The target was acylphosphatase from Halomonadaceae: MRYMQARVIGHVQGVGFRQATAQRARELDVVGYARNCDDGSVEVGMAGSDDNVTTLIDWLETGSPSSRVDQVTSEEIAPQQWSDFQTG

The starting antibody Fv, with its heavy (HC) and light (LC) chains each numbered sequentially, was: VH: QVQLVQSGAEVKKPGASVKVSCKASGYTFTGFVINWVRQAPGQGLEWMGWILPFYGITDYAQKVQGRVTMTADTSTSTAYMDLRSLRSDDTAVYYCARLRDNESDDNTAVWGQGTTVTVSS VL: DIVMTQTPLSLSVTPGQPASISCKSSQSMDDKYDPPLLYWYLQKPGQPPQLLIYEVSNRFSGVPDRFSGSGSGTDFTLKISRVEAEDVGIYYCMQFFKGRWTFGQGTKVEIK

Computed backbone of the complex, before any changes:
């Protein structure tokens, strides 16, 4: 079980990005969250298998067709107790 | 309430520059992209580009690439559009606009009142 | 690049009668994870544009229920079930893709 947090910078709020991320995460059995930040970025918490978390992070580099992703940074975080993937 | 208030009308000669301001209020300025759209007399709407205020990240329409600079001052919650090397076909009303966030309870979509820029010799 | 084509470009309507405006994109906007960000705006004379419909079919806050949007793929439609005098203006569809806005040419709606 791998626990990661990513910061997605770009035109990523108000364009369906969090919902698209949630759908992709659920397909990968990744739990966590996607949250809009006050600076216009999206913070993404992820817990799942090493491969599936890596796959989701790679997907965040492109994002949904409506979004424009300029940068993704990620870091490992302490274990979390998430049961699903939430937007909010 | 969410508002975007723009600077006043400008009259310019070809070759000059214009800088239009857009002051935001009623929301967290840094969290929302500001778009710029113009409309020449009797013409349709033309998107010019956007800025993400906190990071200063921009994207410009190809037609104005190289002549436009969009900036933001987060301390005054004001976005700016600077269009250089003006031509007569840059005569238009210039709007700033903020999209609604389709993923949150913030359903506000708002346009500034418009700034008329006239370029004539 | 995406081109948005509106038909008709002009529409003259008897008050109380329906109106329908078509918007076609040059590329399909279908995506498994990302529904089309297709918007409808009304620009009344002398005013900035105002949002009517977002994401194909959702009415923006305060927009009367006589306005409805529909469509998928490349074909989108705005319907006004009963046109009123206050509905006069130019209607634009707009598509949002990779952070960029693309407007249709506009449809002028008038009362006859």
């Amino acid at each position: 079980m791998r626990y990661m947090q990513a910061r997605v910078i770009g035109h990523v709020q108000g364009v369906g990005f969090r919902q698209a991320t949630a759908q992709r995460a659920r397909e990968l059995d990744v739990v966590g969250y996607a949250r809009n930040c006050d600076d216009g970025s999206v913070e993404v918490g992820m817990a799942g298998s090493d491969d599936n978390v890596t796959t989701l992070i790679d997907w965040l580099e492109t994002g949904s067709p409506s979004s424009r992703v300029d940068q993704v940074t990620s870091e490992e975080i302490a274990p979390q107790q998430w049961s699903d993937f939430q937007t909010g | 309430q969410v508002q975007l208030v723009q600077s006043g009308a400008e009259v310019k000669k070809p070759g000059a520059s214009v800088k239009v301001s857009c002051k935001a209020s009623g929301y967290t300025f840094t969290g929302f992209v500001i778009n710029w759209v113009r409309q020449a007399p009797g013409q349709g709407l033309e998107w010019m580009g956007w800025i993400l205020p906190f990071y200063g990240i921009t994207d410009y329409a190809q037609k104005v690439q190289g002549r436009v600079t969009m900036t933001a001052d987060t301390s005054t919650s004001t976005a700016y559009m600077d269009l250089r090397s003006l031509r007569s076909d840059d005569t238009a009303v210039y709007y700033c606009a903020r999209l609604r966030d389709n993923e949150s309870d913030d359903n506000t979509a708002v346009w500034g009142q418009g700034t008329t820029v006239t370029v004539s010799s | 690049d995406i081109v948005m084509t509106q038909t008709p470009l002009s529409l003259s309507v008897t008050p109380g009668q329906p109106a329908s405006i078509s918007c076609k994109s040059s590329q399909s906007m279908d995506d498994k994870y990302d529904p089309p960000l297709l918007y409808w705006y009304l620009q009344k004379p002398g005013q900035p544009p105002q949002l009517l419909i977002y994401e194909v079919s959702n009415r923006f806050s305060g927009v009367p229920d006589r306005f409805s949007g529909s469509g998928s793929g490349t074909d989108f439609t705005l319907k006004i079930s009963r046109v009123e005098a206050e509905d006069v203006g130019i209607y634009y569809c707009m598509q949002f893709f990779k952070g960029r806005w693309t407007f249709g040419q506009g449809t002028k709606v008038e009362i006859k």

All structures and binding outcomes here were predicted, with no experimental measurements behind them.

The first mutant, HC V33Y in CDR-H1, was predicted to bind worse than the starting design, which remained the template, or best design so far. Valine had rested against target H11. Tyrosine kept that contact and added hydrogen bonds to the target backbone at G10, V12, Q13 and G40, but packing elsewhere against target D70 and E27 was lost. The larger ring may have shifted the overall fit.

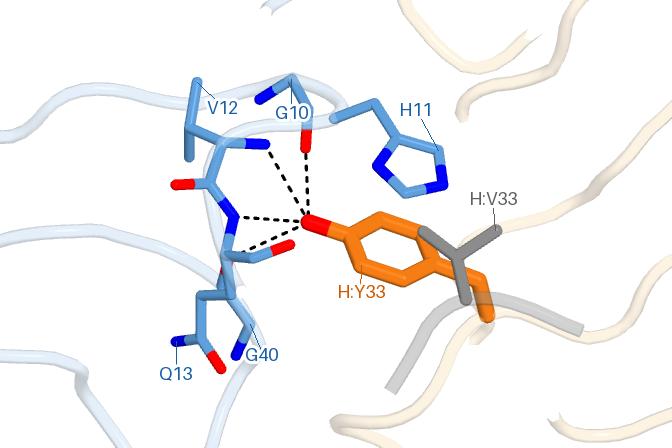
HC V33Y beside target G10, H11, V12, Q13 and G40, with the old side chain gray, the new one orange and the target blue. In every panel, a dashed line is a polar contact in that particular model; a bond that most other predictions lack is treated as absent in the text.

Pairing HC F54R in CDR-H2 with LC F96Y in CDR-L3 made predicted affinity fall sharply. The HC phenylalanine had lain against target D39, and the LC one against target H11, V15 and S66. The mutant could not be placed reliably, so its contacts offered no explanation.

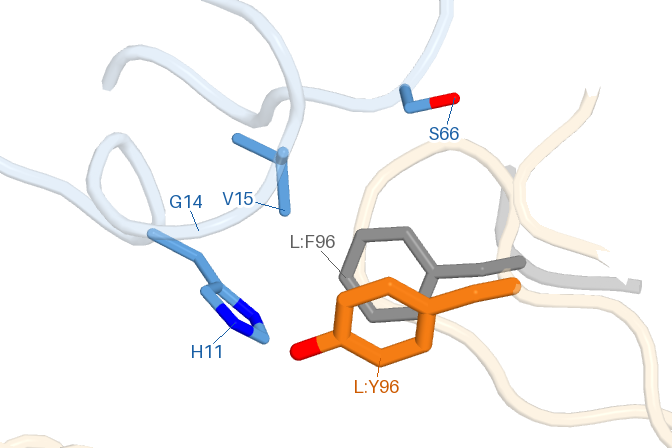
LC F96Y with target H11, G14, V15 and S66.

HC E103D in CDR-H3 and LC K98R in CDR-L3 were together predicted to be harmless, and the template was kept. Glutamate had formed a salt bridge with target R18 and hydrogen bonds to the backbone from G16 to R18, whereas the shorter aspartate found no lasting partner. Arginine preserved lysine's bonds to the target backbone at T62, S64 and S67. The contacts did not explain why the losses cost so little.

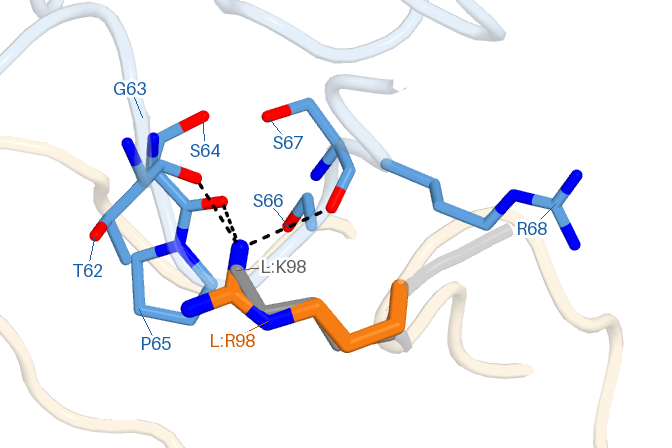
LC K98R along target residues T62 to R68.

When HC N102E was combined with HC E103D, predicted affinity rose, and this mutant became the template. Asparagine had only grazed target G14 to G16. The longer, charged glutamate formed a salt bridge with target R18 and hydrogen bonds to N36 and the G14 backbone, while the aspartate also engaged R18 and N36. The acidic pair probably suited this basic patch, though neither mutation was tested alone.

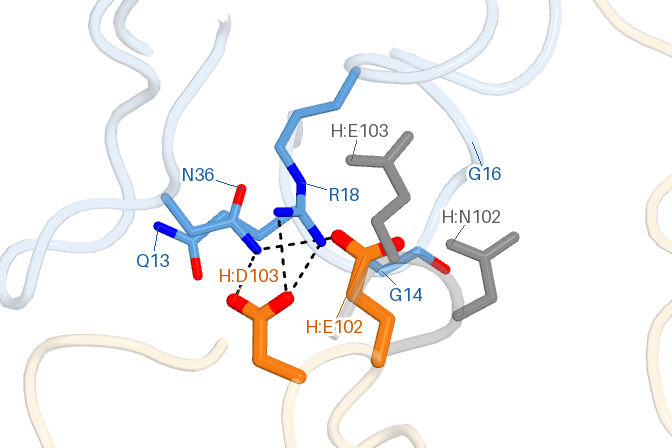
HC N102E and E103D near target G14, R18 and N36, with the old binder laid onto the new pose.

HC T30H in CDR-H1 with LC K98L left predicted affinity about level, and neither was retained. Histidine bonded to the backbone of target D38 as threonine had, although neighboring contacts with D38 disappeared. Leucine gave up lysine's side-chain hydrogen bonds but kept the backbone bond to target P65, suggesting that the lysine's charged tip was dispensable.

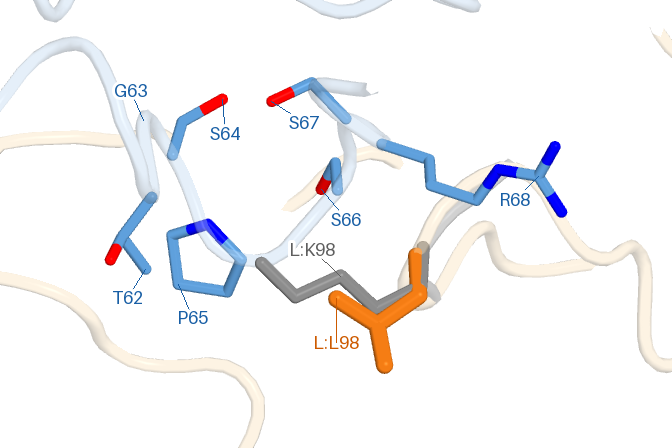
LC K98L beside target residues T62 to R68.

The mutant carrying HC L52W in CDR-H2 and LC F96P was predicted to bind far worse. Leucine had sat at the edge of target G10, D39 and G40, and phenylalanine had touched target V15. No dependable complex emerged, so crowding by tryptophan and loop distortion by proline remained only possibilities.

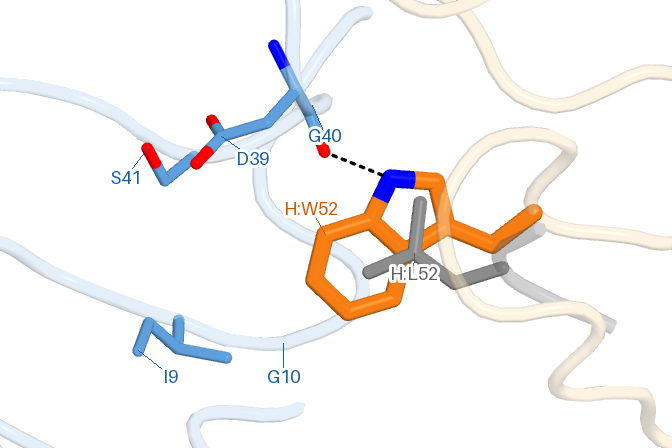
HC L52W near target I9, G10, D39, G40 and S41.

LC L37Q in CDR-L1 was predicted to be helpful and joined the template. Glutamine lay against target V15 and S66 just as leucine had, so the contacts did not account for the gain. A polar amide may have been more comfortable beside the serine and nearby loop backbone.

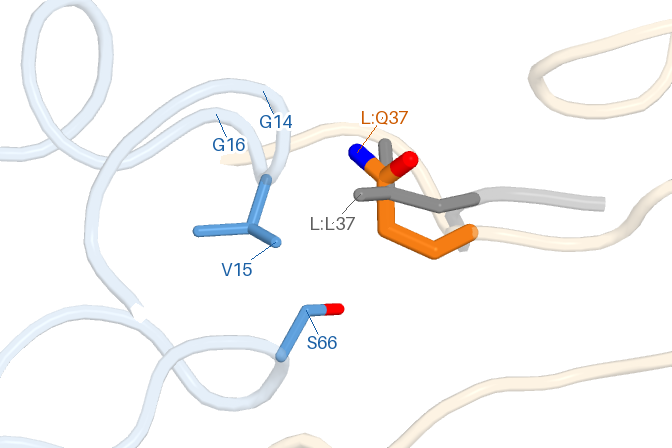
LC L37Q with target G14, V15, G16 and S66.

With HC Y55W in CDR-H2 and HC L99G in CDR-H3, predicted affinity fell. Tryptophan still covered target I9 and D39, but bonded to the backbone of D39 where tyrosine had reached its side chain. Glycine removed leucine's faint contact with target H11, G14 and V15. Either the altered bond or a looser loop could have been responsible.

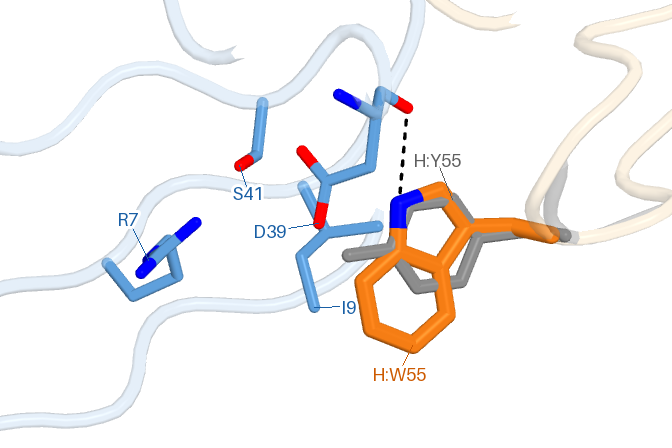
HC Y55W beside target R7, I9, D39 and S41.

HC G31Y in CDR-H1 plus HC W50K in CDR-H2 was predicted to be very harmful. Glycine had made a backbone-to-backbone hydrogen bond with target D38, and tryptophan had leaned on target H11 and R68. The mutant's placement was too uncertain to interpret, though tyrosine might have crowded that close approach, or lysine repelled the arginine.

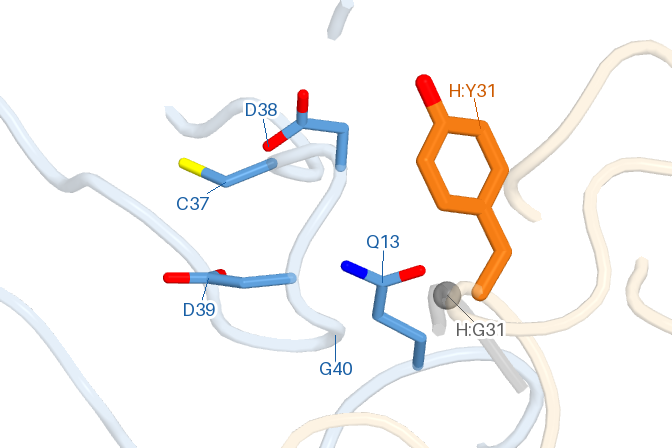
HC G31Y near target Q13 and C37 to G40.

On its own, HC Y55T caused a large fall in predicted affinity. Tyrosine had packed against target I9 and D39 and hydrogen-bonded to D39. Threonine held no stable contact, and HC L52 also lost touch with target G10. A hydroxyl was apparently of little use without the ring's reach and surface.

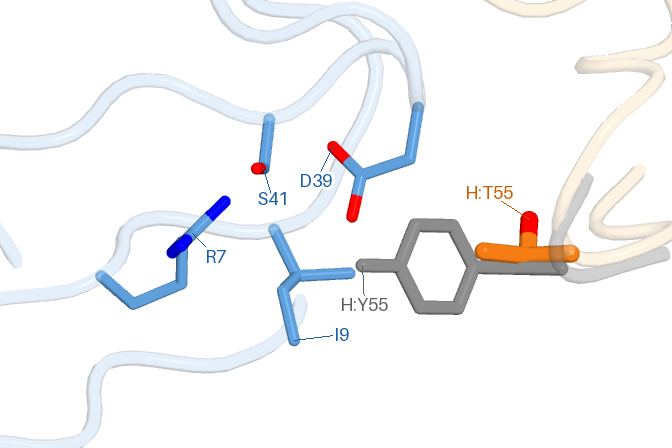
HC Y55T with target R7, I9, D39 and S41.

Combining HC V33T with LC D31I in CDR-L1 gave a mutant predicted to bind worse. Threonine kept valine's contact with target H11 and added a hydrogen bond to it, while isoleucine touched target P65 as aspartate had. No lost contact explained the result, but a new hydrogen bond need not repay the cost of taking a polar group out of water.

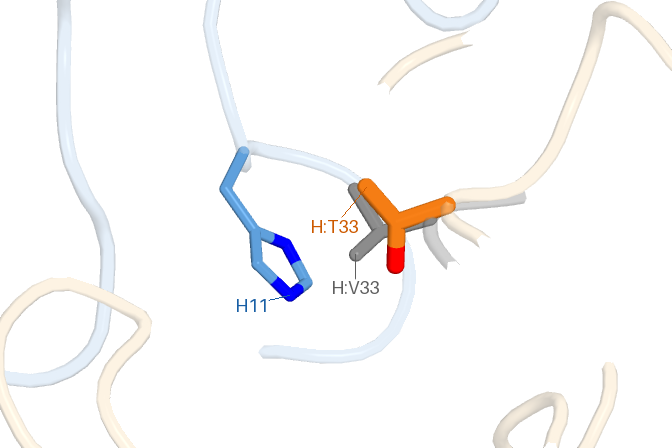
HC V33T next to target H11.

HC Y55S together with HC D103Q lowered predicted affinity steeply. Serine lost tyrosine's hold on target I9 and D39, and nearby packing against target G10, R68 and D70 went too. Glutamine touched target R18 and N36 but lacked the charge for aspartate's salt bridge. The result echoed HC Y55T, although either mutation could have contributed.

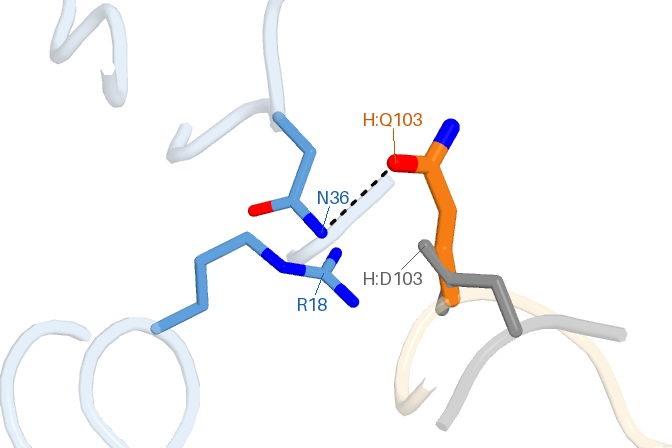
HC D103Q beside target R18 and N36.

LC D34S in CDR-L1 with LC F96I was predicted to bind better, and both entered the template. Aspartate had touched target S64, whereas serine met A20 on a target helix. Isoleucine preserved phenylalanine's contacts with target V15 and S66. Elsewhere, the HC T58 backbone gained a bond to target R68, while LC K98 lost those to target T62 and S64. Smaller side chains may have let the loops settle, but their separate effects were unresolved.

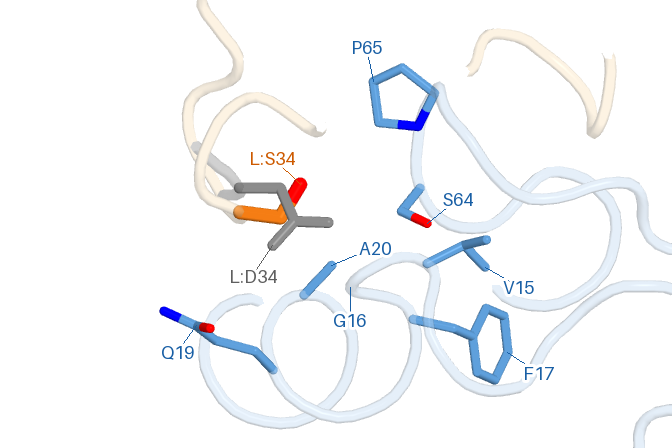
LC D34S among target V15, Q19, A20, S64 and P65.

After HC W50N and HC D59T, both in CDR-H2, predicted affinity was essentially unchanged, and the template stayed. Asparagine only brushed target H11, giving up tryptophan's packing on H11 and R68, and threonine replaced the salt bridge to R68 with a hydrogen bond. Contacts gained elsewhere with target G10, N36 and T62 may have compensated.

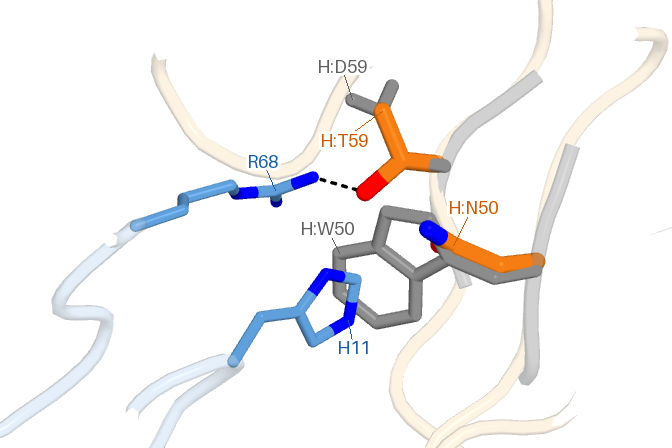
HC W50N and D59T with target H11 and R68.

HC F54R alongside LC S34Y was predicted to be harmful. Arginine rested on target D39 as phenylalanine had, without forming a salt bridge. Tyrosine extended serine's contact with target A20 to G16 and Q19, while LC P35 lost its own contact with Q19. The added bulk may have displaced useful packing, though the arginine could equally have been at fault.

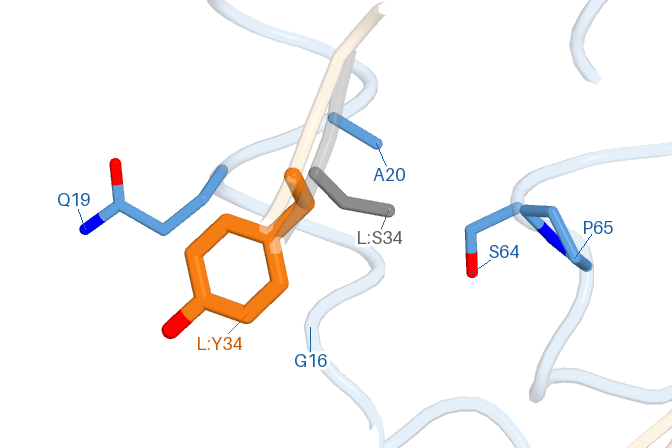
LC S34Y near target G16, Q19, A20, S64 and P65.

HC F54Y was predicted to be harmless but brought no gain, and was not adopted. Both rings lay against target D39, and the added hydroxyl made no hydrogen bond to the target.

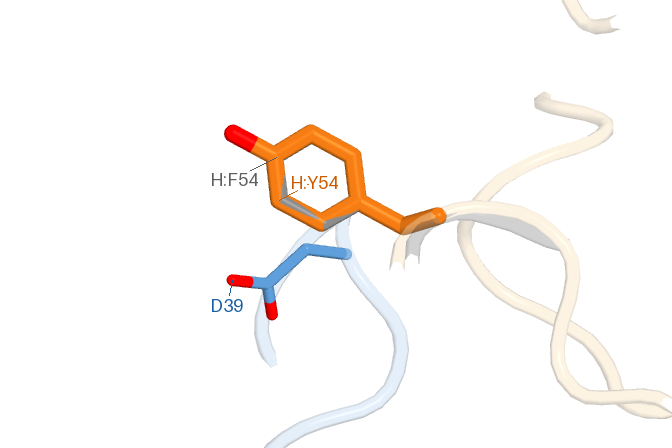
HC F54Y beside target D39.

The best design carried HC N102E and E103D with LC D34S, L37Q and F96I, and was predicted to bind far better than the start, with a confidently modelled interface: VH: QVQLVQSGAEVKKPGASVKVSCKASGYTFTGFVINWVRQAPGQGLEWMGWILPFYGITDYAQKVQGRVTMTADTSTSTAYMDLRSLRSDDTAVYYCARLRDEDSDDNTAVWGQGTTVTVSS VL: DIVMTQTPLSLSVTPGQPASISCKSSQSMDDKYSPPQLYWYLQKPGQPPQLLIYEVSNRFSGVPDRFSGSGSGTDFTLKISRVEAEDVGIYYCMQIFKGRWTFGQGTKVEIK

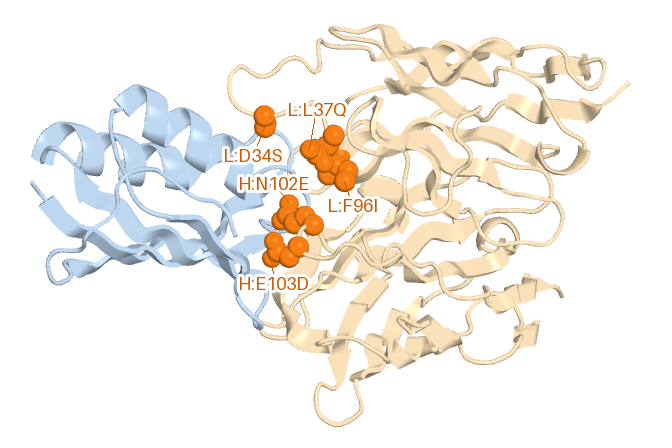
The final complex, with the target pale blue, the binder pale orange and side chains that differ from the start as orange spheres.

On the HC, the predictions favored tyrosine at 55 to reach target I9 and D39, and acidic side chains at 102 and 103 around target R18. Valine at HC 33 against target H11 was never bettered, and either phenylalanine or tyrosine served at HC 54. On the LC, they favored glutamine at 37 beside target V15 and S66, and the compact pairing of serine at 34 with isoleucine at 96. LC K32 and Y33 met the target helix around E27 but were never varied, while the backbone of LC 98 and 99 held target P65 and S66.

The side chains at HC 30, 50 and 59 and LC 98 appeared replaceable in the pairs tried. The clearest things to avoid were a short side chain at HC 55 and a large ring at HC 33. Added bulk at HC 31, HC 52 or LC 34, arginine at HC 54, lysine at HC 50, and tyrosine or proline at LC 96 were also suspect, though each was seen only in double mutants.